# Antibody edits against a Methylobacterium carph-isopro domain protein

The target is a carph-isopro domain-containing protein from an unclassified Methylobacterium.

Target sequence: MSKVKGIIDRFDSAYEVARALNLRNTTQVAQMIKRDSIPAWHWVRLVEAGKERGIVITFEELARMHARPTLTTARPIQLAH

Starting antibody Fv, numbered sequentially along each chain: VH: DVQLKQSGPGLVQPSQSLSITCTVSGFSLTSYGVHWVRQSPGKGLEWLGVIDSRGITYYNAAFISRLTISKDNSKSQVFFKMNSLQANDTGIYYCGRQGPGGGIDYWGQGTSVTVSS VL: DIQMTQTTSSLSASLGDRVTISCRASQDVGVFLNWYQQKPDGTVKLLIYYEDDLASGVPSRFSGSGSGTDYSLTISNLEQEDIATYFCQQRFSESGTFGGGTKLEIK

The two are predicted to dock like this:
């Protein structure tokens, strides 16, 4: 499931999210949904817009949504003899 | 269970007001917006407006001069009032809960409204 | 104003058929396209949201798609319970416009 859809659906509409982020319309919101990514430059505004509306969105939540899985590196280092 | 139950008059005289109460259960009005939509033979489905979880209302511009949506969170009731009804306002009026994608995921049973011609 | 057009107002098909119902938007509405089912008794149910996501409890024989301004609802194995009128809705704008509906009947 898209994590961005989960954020958008906390607002009363995608149009309301666009308004909160000072976007002309919902085109960029649709792109965020398709990419499953909210550009980091929107995060402060999104958290603030949530507070204004009684919607809880945290910076930790946003960061975790965009975090990559931890990669395990197991290749041994070959020492010179 | 999520339910929206509608009450209100079915027959309205021209120029009179329509009042419908939507009583909700299984969810809180402080957590979900409620939409109003009507269906008529001549115009199909028309979105009329919404009252959001915060109590902020948004209206279809064509109806804003004669439509008021309000609610009482403690009674789990949403109120719809439309003034100056005419024959072309005849139709079925629905309340519905806002869900994913901005869709209306649960609908009331509908209130059939006839405005005599 | 965003207009949603369903040019086919009624459609007849046989049980087991694959049926496609079309909806055209007057402008790009992105992923903000929902589909609804209205049964003959008047009950309305959300089927699809965000263009192609199935709503809770909706059978997997329903699917949604879109390309450009053209959107489709597909029923892959038509059943008797699918007799209904199907509506698209855009939610790109705040006021959400519905298509005119496509009534589906079974031969």
């Amino acid at each position: 499931m898209s994590k961005v859809k989960g954020i958008i659906d906390r607002f009363d509409s995608a149009y309301e999210v666009a308004r909160a982020l000072n976007l002309r319309n919902t085109t960029q919101v649709a792109q965020m949904i398709k990419r499953d990514s909210i550009p980091a430059w929107h995060w402060v505004r999104l958290v603030e817009a949530g507070k204004e509306r009684g919607i809880v969105i945290t910076f930790e939540e946003l960061a975790r949504m965009h975090a990559r899985p931890t990669l395990t590196t197991a290749r041994p280092i070959q020492l010179a003899h | 269970d999520v339910q929206l139950k509608q009450s209100g008059p079915g027959l309205v005289q021209p120029s009179q007001s329509l009042s419908i109460t939507c009583t909700v259960s299984g969810f809180s009005l402080t957590s979900y917006g409620v939409h109003w939509v009507r269906q008529s033979p001549g115009k199909g489905l028309e979105w009329l407006g919404v009252i959001d979880s915060r109590g902020i209302t948004y209206y279809n511009a064509a109806f804003i001069s004669r439509l008021t949506i309000s609610k009482d969170n403690s009674k789990s009731q949403v109120f719809f009032k439309m003034n100056s009804l005419q024959a072309n306002d005849t139709g079925i009026y629905y309340c519905g809960r806002q869900g994913p994608g901005g869709g209306i995921d649960y609908w009331g049973q509908g209130t059939s409204v006839t405005v005599s011609s | 104003d965003i207009q949603m057009t369903q040019t086919t107002s009624s459609l007849s098909a046989s049980l087991g058929d694959r049926v496609t119902i079309s909806c055209r938007a007057s402008q790009d509405v992105g992923v903000f396209l929902n589909w609804y089912q209205q049964k003959p008794d008047g009950t309305v149910k959300l089927l699809i949201y965000y263009e192609d996501d199935l709503a809770s409890g909706v059978p997997s024989r329903f699917s949604g798609s879109g390309s450009g301004t053209d959107y489709s609802l597909t029923i892959s194995n038509l059943e008797q319970e699918d007799i209904a009128t199907y509506f698209c809705q855009q939610r790109f704008s705040e006021s959400g416009t519905f298509g005119g509906g496509t009534k589906l009947e079974i031969k």

None of these binders has been made or assayed, so every structure and binding effect described is a computed prediction.

## The contacts at target Lys5 and Asp9

The variant VL D53N is far less likely to bind than the starting design, by the model. VL Asp53, in CDR-L2, forms a salt bridge with Lys5 on a target helix. Asparagine has nearly the same shape and still hydrogen-bonds to that lysine, but it is neutral. The negative charge therefore seems to be what matters here, and the aspartate stays.

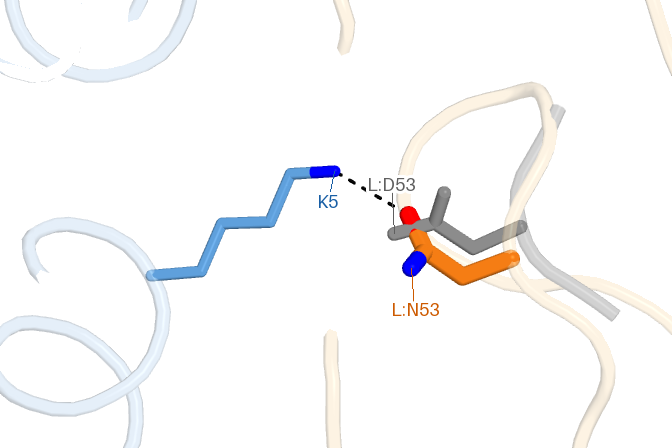
VL D53N beside target Lys5, with the old side chain in gray, the new one in orange and target residues in blue. Each close-up shows one of several predicted models, with close polar atoms joined by dashes; the text counts only contacts that most of the models share.

VH P100K outperforms the starting design in silico. The CDR-H3 proline only grazes target Asp9, whereas the longer lysine rests against it. A positive side chain plausibly suits this acidic neighbor, although no salt bridge appears, and removing proline may also free the loop's backbone. This variant becomes the best design so far, and Lys100 is carried forward.

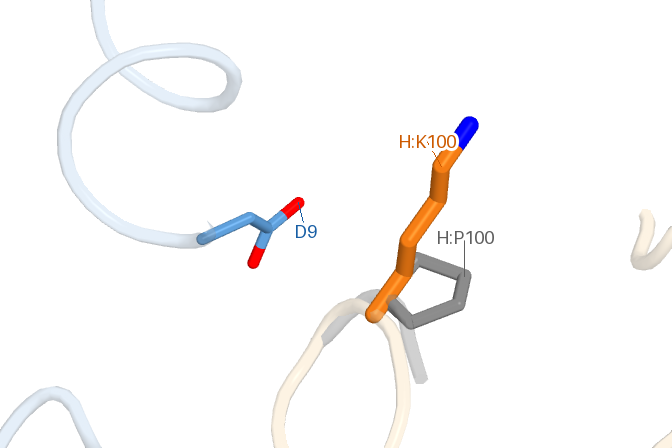
VH P100K with target Asp9.

With VL Y50Q, predicted affinity is much lower than for the best design so far. VL Tyr50, in CDR-L2, lies against target Lys5, Asp9 and Ile33 and hydrogen-bonds to Asp9. Glutamine can also donate a hydrogen bond, but it has no broad ring to cover that surface, which may explain the loss. The model finds no reliable placement for this variant, and the edit is dropped.

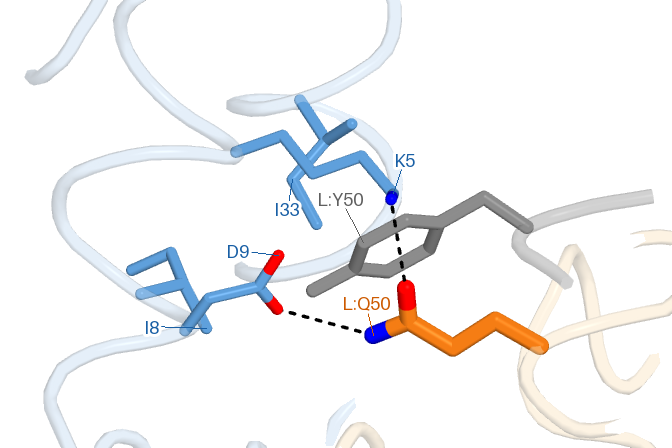
VL Y50Q among target Lys5, Ile8, Asp9 and Ile33.

## The VL aromatics and neighboring loops

Together, VL Y50D, D52Y and F92V are predicted to weaken binding greatly. Besides removing the Tyr50 ring, the variant replaces VL Asp52, which just brushes target Lys5, and shortens VL Phe92. That CDR-L3 residue lies along target Asn25, Thr26 and Thr27, and its backbone hydrogen-bonds to Thr26. The resulting complex is too uncertain to read new contacts from. Lost aromatic packing is a plausible cause, but no single edit can be blamed, and none is kept.

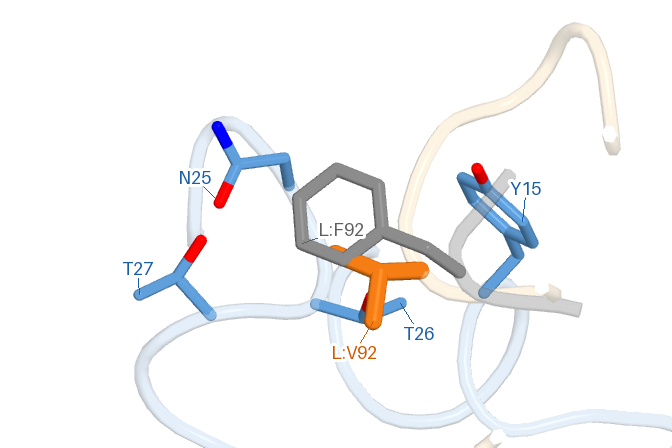
VL F92V near target Tyr15, Asn25, Thr26 and Thr27.

The combination of VL F32V, Y50G and R91K ranks far lower than the best design so far. VL Phe32, in CDR-L1, covers a largely nonpolar target patch made of Ala14, Thr26, Val29, Ala30 and Ile33, while VL Arg91 has no lasting contact with the target. Valine and glycine would leave much of the surface under Phe32 and Tyr50 bare. That is only an inference, since the variant has no dependable pose and the edits are not separated. All are set aside.

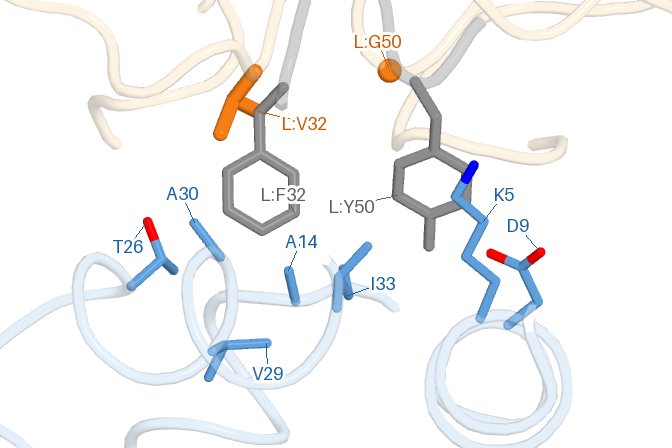
VL F32V and Y50G, laid onto the earlier design's pose, with target Lys5, Asp9, Ala14, Thr26, Val29, Ala30 and Ile33.

A variant carrying VH S53G, VH G101A and VL E94G underperforms by a wide margin in silico. Before the edits, VH Ser53 in CDR-H2 hydrogen-bonds to target Asp12 through both backbone and side chain. The backbone of VH Gly101 bonds to target Asp9, and VL Glu94 leans on target Tyr15. The new glycines remove contacting side chains, and the alanine adds a methyl group where the loop meets the target. Any of these could contribute, and the model cannot settle on a binding mode. The edits are discarded.

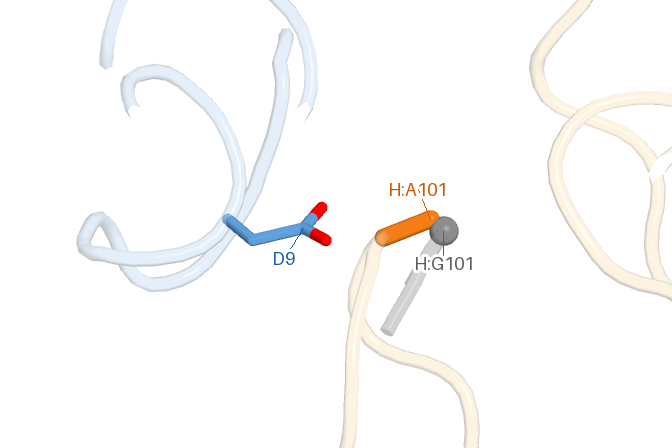
VH G101A next to target Asp9.

VL Y50R makes the antibody much less likely to bind, by the model. Arginine could in principle pair with target Asp9, the tyrosine's hydrogen-bond partner, but no credible pose emerges. As with glutamine, a flexible polar side chain seems a poor substitute for a ring that also reaches target Ile33. A positive charge beside target Lys5 may add to the cost. Tyr50 remains.

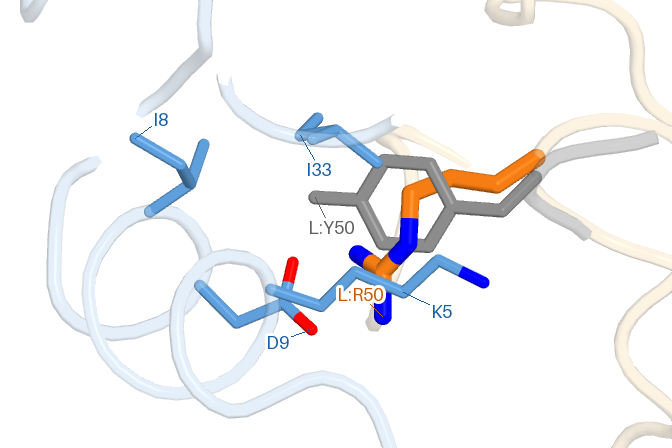
VL Y50R, laid onto the earlier design's pose, with target Lys5, Ile8, Asp9 and Ile33.

## The VH loops at target Asp9 and Asp12

Predicted affinity is lower with VH S53N. The serine's hydrogen bonds to target Asp12 give way to one between the asparagine and the backbone of target Arg53. Elsewhere, VH Arg54 gains packing against target Arg53, and VH Gln98 against target Asp12. These additions apparently do not make up for the small hydroxyl's fit to the aspartate, so the serine is retained.

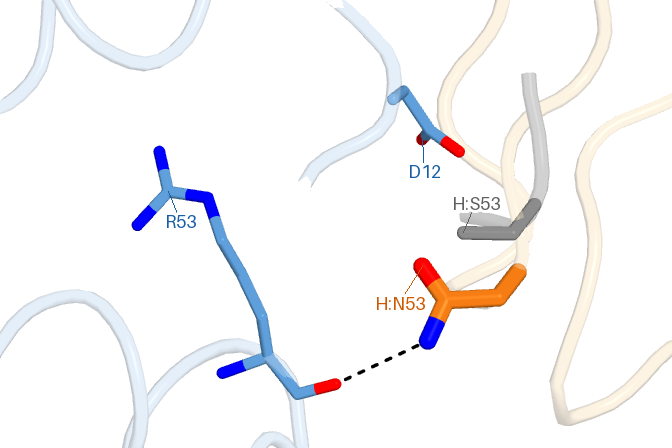
VH S53N with target Asp12 and Arg53.

VH G101D ranks far below the best design so far. Glycine lets the CDR-H3 backbone approach target Asp9 closely enough for a hydrogen bond. Aspartate would add bulk there and bring one negative charge toward another, and the model cannot place the variant with confidence. A need for glycine's small size or flexibility would fit both this result and the earlier combination containing alanine. The edit is not kept.

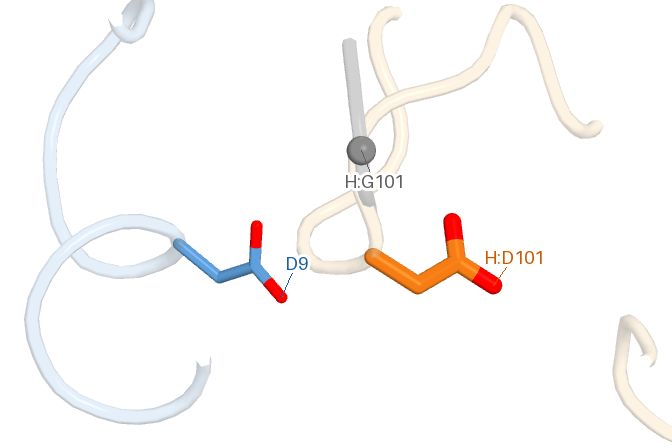
VH G101D, laid onto the earlier design's pose, beside target Asp9.

The edit VH S53Y is predicted to weaken binding sharply. The tyrosine makes contacts of its own, lying against target Asp12 and Glu16 and hydrogen-bonding to target Glu16 and Arg53. Like asparagine, however, it gives up the serine's hydrogen bonds to Asp12. The site appears to prefer a small donor aimed at that aspartate over a larger residue reaching past it, and Ser53 again stays.

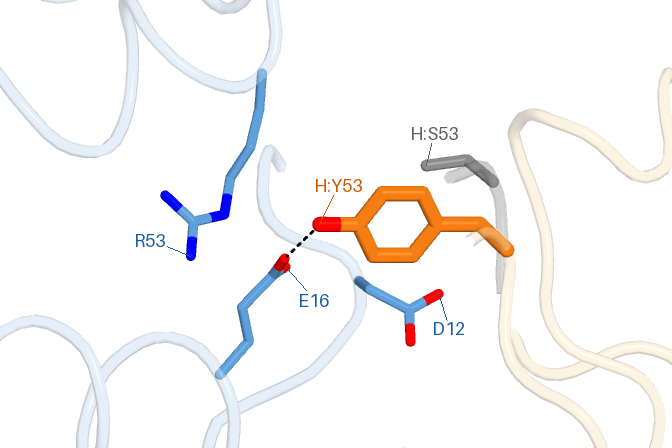
VH S53Y among target Asp12, Glu16 and Arg53.

## The CDR3 loops and the target's Asp12 and Thr26 loops

VL R91M underperforms the best design so far in silico. Neither the arginine nor the methionine holds a stable contact with the target, so the contacts do not explain the drop. The arginine may help shape CDR-L3 or contribute charge from a distance, and it is left in place.

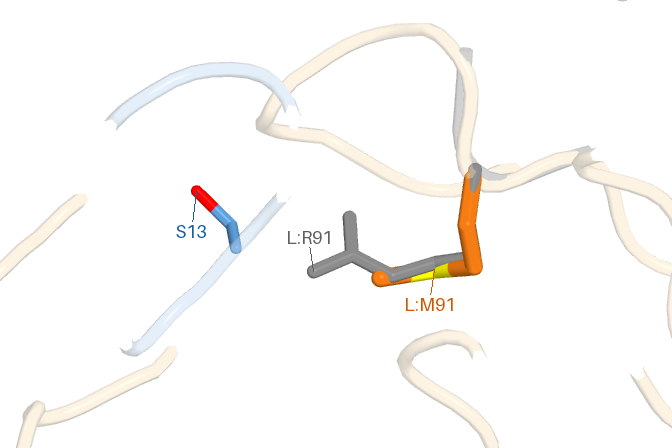
VL R91M with target Ser13.

With VH Q98N, VH G103A and VL S95T combined, the antibody is more likely to bind, by the model. VH Asn98 keeps the glutamine's hydrogen bond to the backbone of target Asp12, using a shorter side chain. VH position 103 and VL position 95 make no consistent target contact before or after. Better-ordered CDR3 loops are one possible reason, but the contacts show no clear cause and no edit can be credited alone. All three are carried forward in the new best design so far.

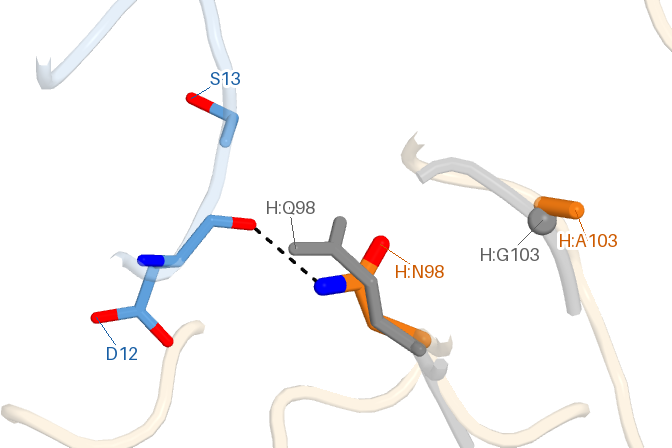
VH Q98N and G103A near target Asp12 and Ser13.

VH G33R lowers predicted affinity. The CDR-H1 glycine hardly reaches target Asp12, and the arginine does press against it, though without forming a salt bridge. Meanwhile, VH Asp52 loses its packing on Asp12, VH Ser53 loses its backbone hydrogen bond to it, and VH Arg54 loses its salt bridge with target Glu16. The large side chain seems to displace CDR-H2, so the glycine is kept.

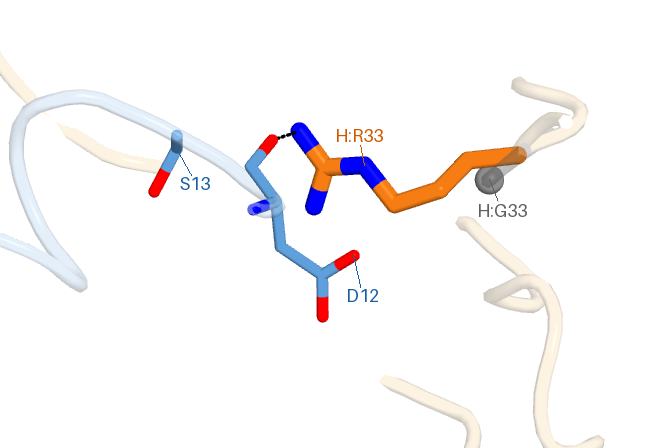
VH G33R with target Asp12 and Ser13.

The variant VL F92L ranks lower than the best design so far. Leucine preserves the packing and backbone hydrogen bond at target Thr26 and adds a backbone hydrogen bond to target Tyr15. It no longer covers target Asn25 or Thr27, however, and VL Phe32 loses touch with Thr26. The wider ring probably fits this loop better, which is also consistent with the earlier combination containing valine. Phe92 stays.

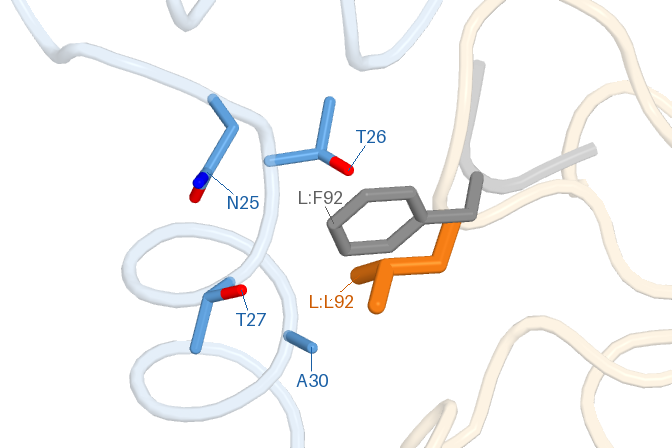
VL F92L with target Asn25, Thr26, Thr27 and Ala30.

## The CDR2 loops at the target's aspartates

In silico, VL Y50E underperforms severely. Glutamate might complement target Lys5, but it would also face target Asp9, and it cannot reproduce the tyrosine's packing against target Ile33. No trustworthy pose results, and the edit is dropped. Neutral, positive and negative replacements all fare badly here, which points to the missing phenol ring more than to any particular charge.

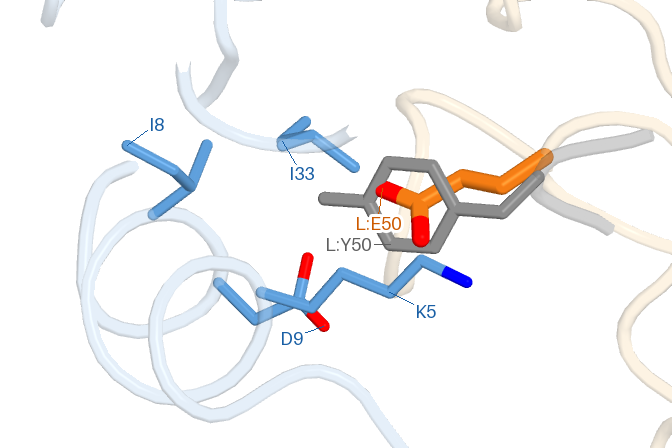
VL Y50E, laid onto the earlier design's pose, with target Lys5, Ile8, Asp9 and Ile33.

VH D52Y is predicted to strengthen binding. VH Asp52, in CDR-H2, sits against target Asp12, putting like charges close together. Tyrosine keeps the packing without the charge, so relief of repulsion is the likely benefit. VH Ser53 loses its backbone hydrogen bond to Asp12, which suggests that this bond is dispensable and that the serine's value lies in its side chain. The edit is carried forward.

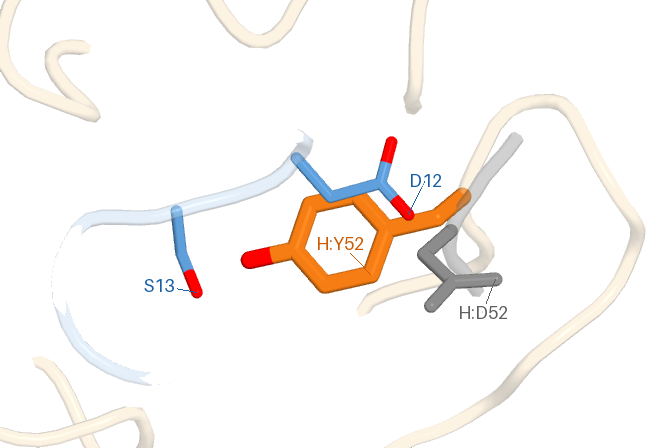
VH D52Y beside target Asp12 and Ser13.

## The resulting design and the target's preferences

The best design overall carries VH D52Y, Q98N, P100K and G103A, along with VL S95T. It ranks far higher than the starting design, and the model is confident in its interface.

Final sequence: VH: DVQLKQSGPGLVQPSQSLSITCTVSGFSLTSYGVHWVRQSPGKGLEWLGVIYSRGITYYNAAFISRLTISKDNSKSQVFFKMNSLQANDTGIYYCGRNGKGGAIDYWGQGTSVTVSS VL: DIQMTQTTSSLSASLGDRVTISCRASQDVGVFLNWYQQKPDGTVKLLIYYEDDLASGVPSRFSGSGSGTDYSLTISNLEQEDIATYFCQQRFSETGTFGGGTKLEIK

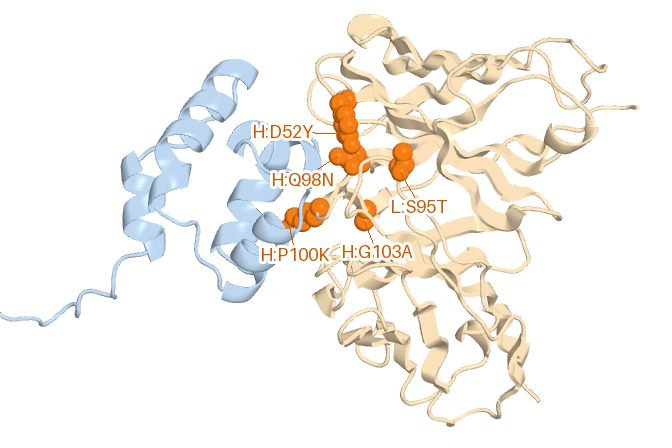
The whole final complex, with the target in pale blue, the binder in pale orange and side chains that differ from the start as orange spheres.

On the VL side, the predictions favor aromatic rings and a well-placed negative charge. Tyr50 spans target Lys5, Asp9 and Ile33, Phe92 covers target Asn25 through Thr27, and Asp53 pairs with target Lys5. Phe32 and Val31 cover the nonpolar surface around target Ala30 and Ile33, while Glu94 meets target Ser13 and Tyr15. Those residues are reasonable to keep, though none is changed in isolation.

On the VH side, the predictions favor hydrogen-bond donors and neutral or positive side chains facing the target's acidic residues. Lys100 and the backbone of Gly101 meet target Asp9. Tyr52 and Asn98 meet target Asp12, with a small serine preferred at VH position 53, and Arg54 forms a salt bridge with target Glu16.

The predictions disfavor acidic residues at VH positions 52 and 101, added bulk at VH positions 33 and 53, neutralizing VL Asp53, and giving up the rings of VL Tyr50 or Phe92. Methionine in place of VL Arg91 also ranks lower, despite the lack of a direct contact. Across this interface, a new contact tends not to pay when it costs an existing salt bridge, side-chain hydrogen bond or area of aromatic packing.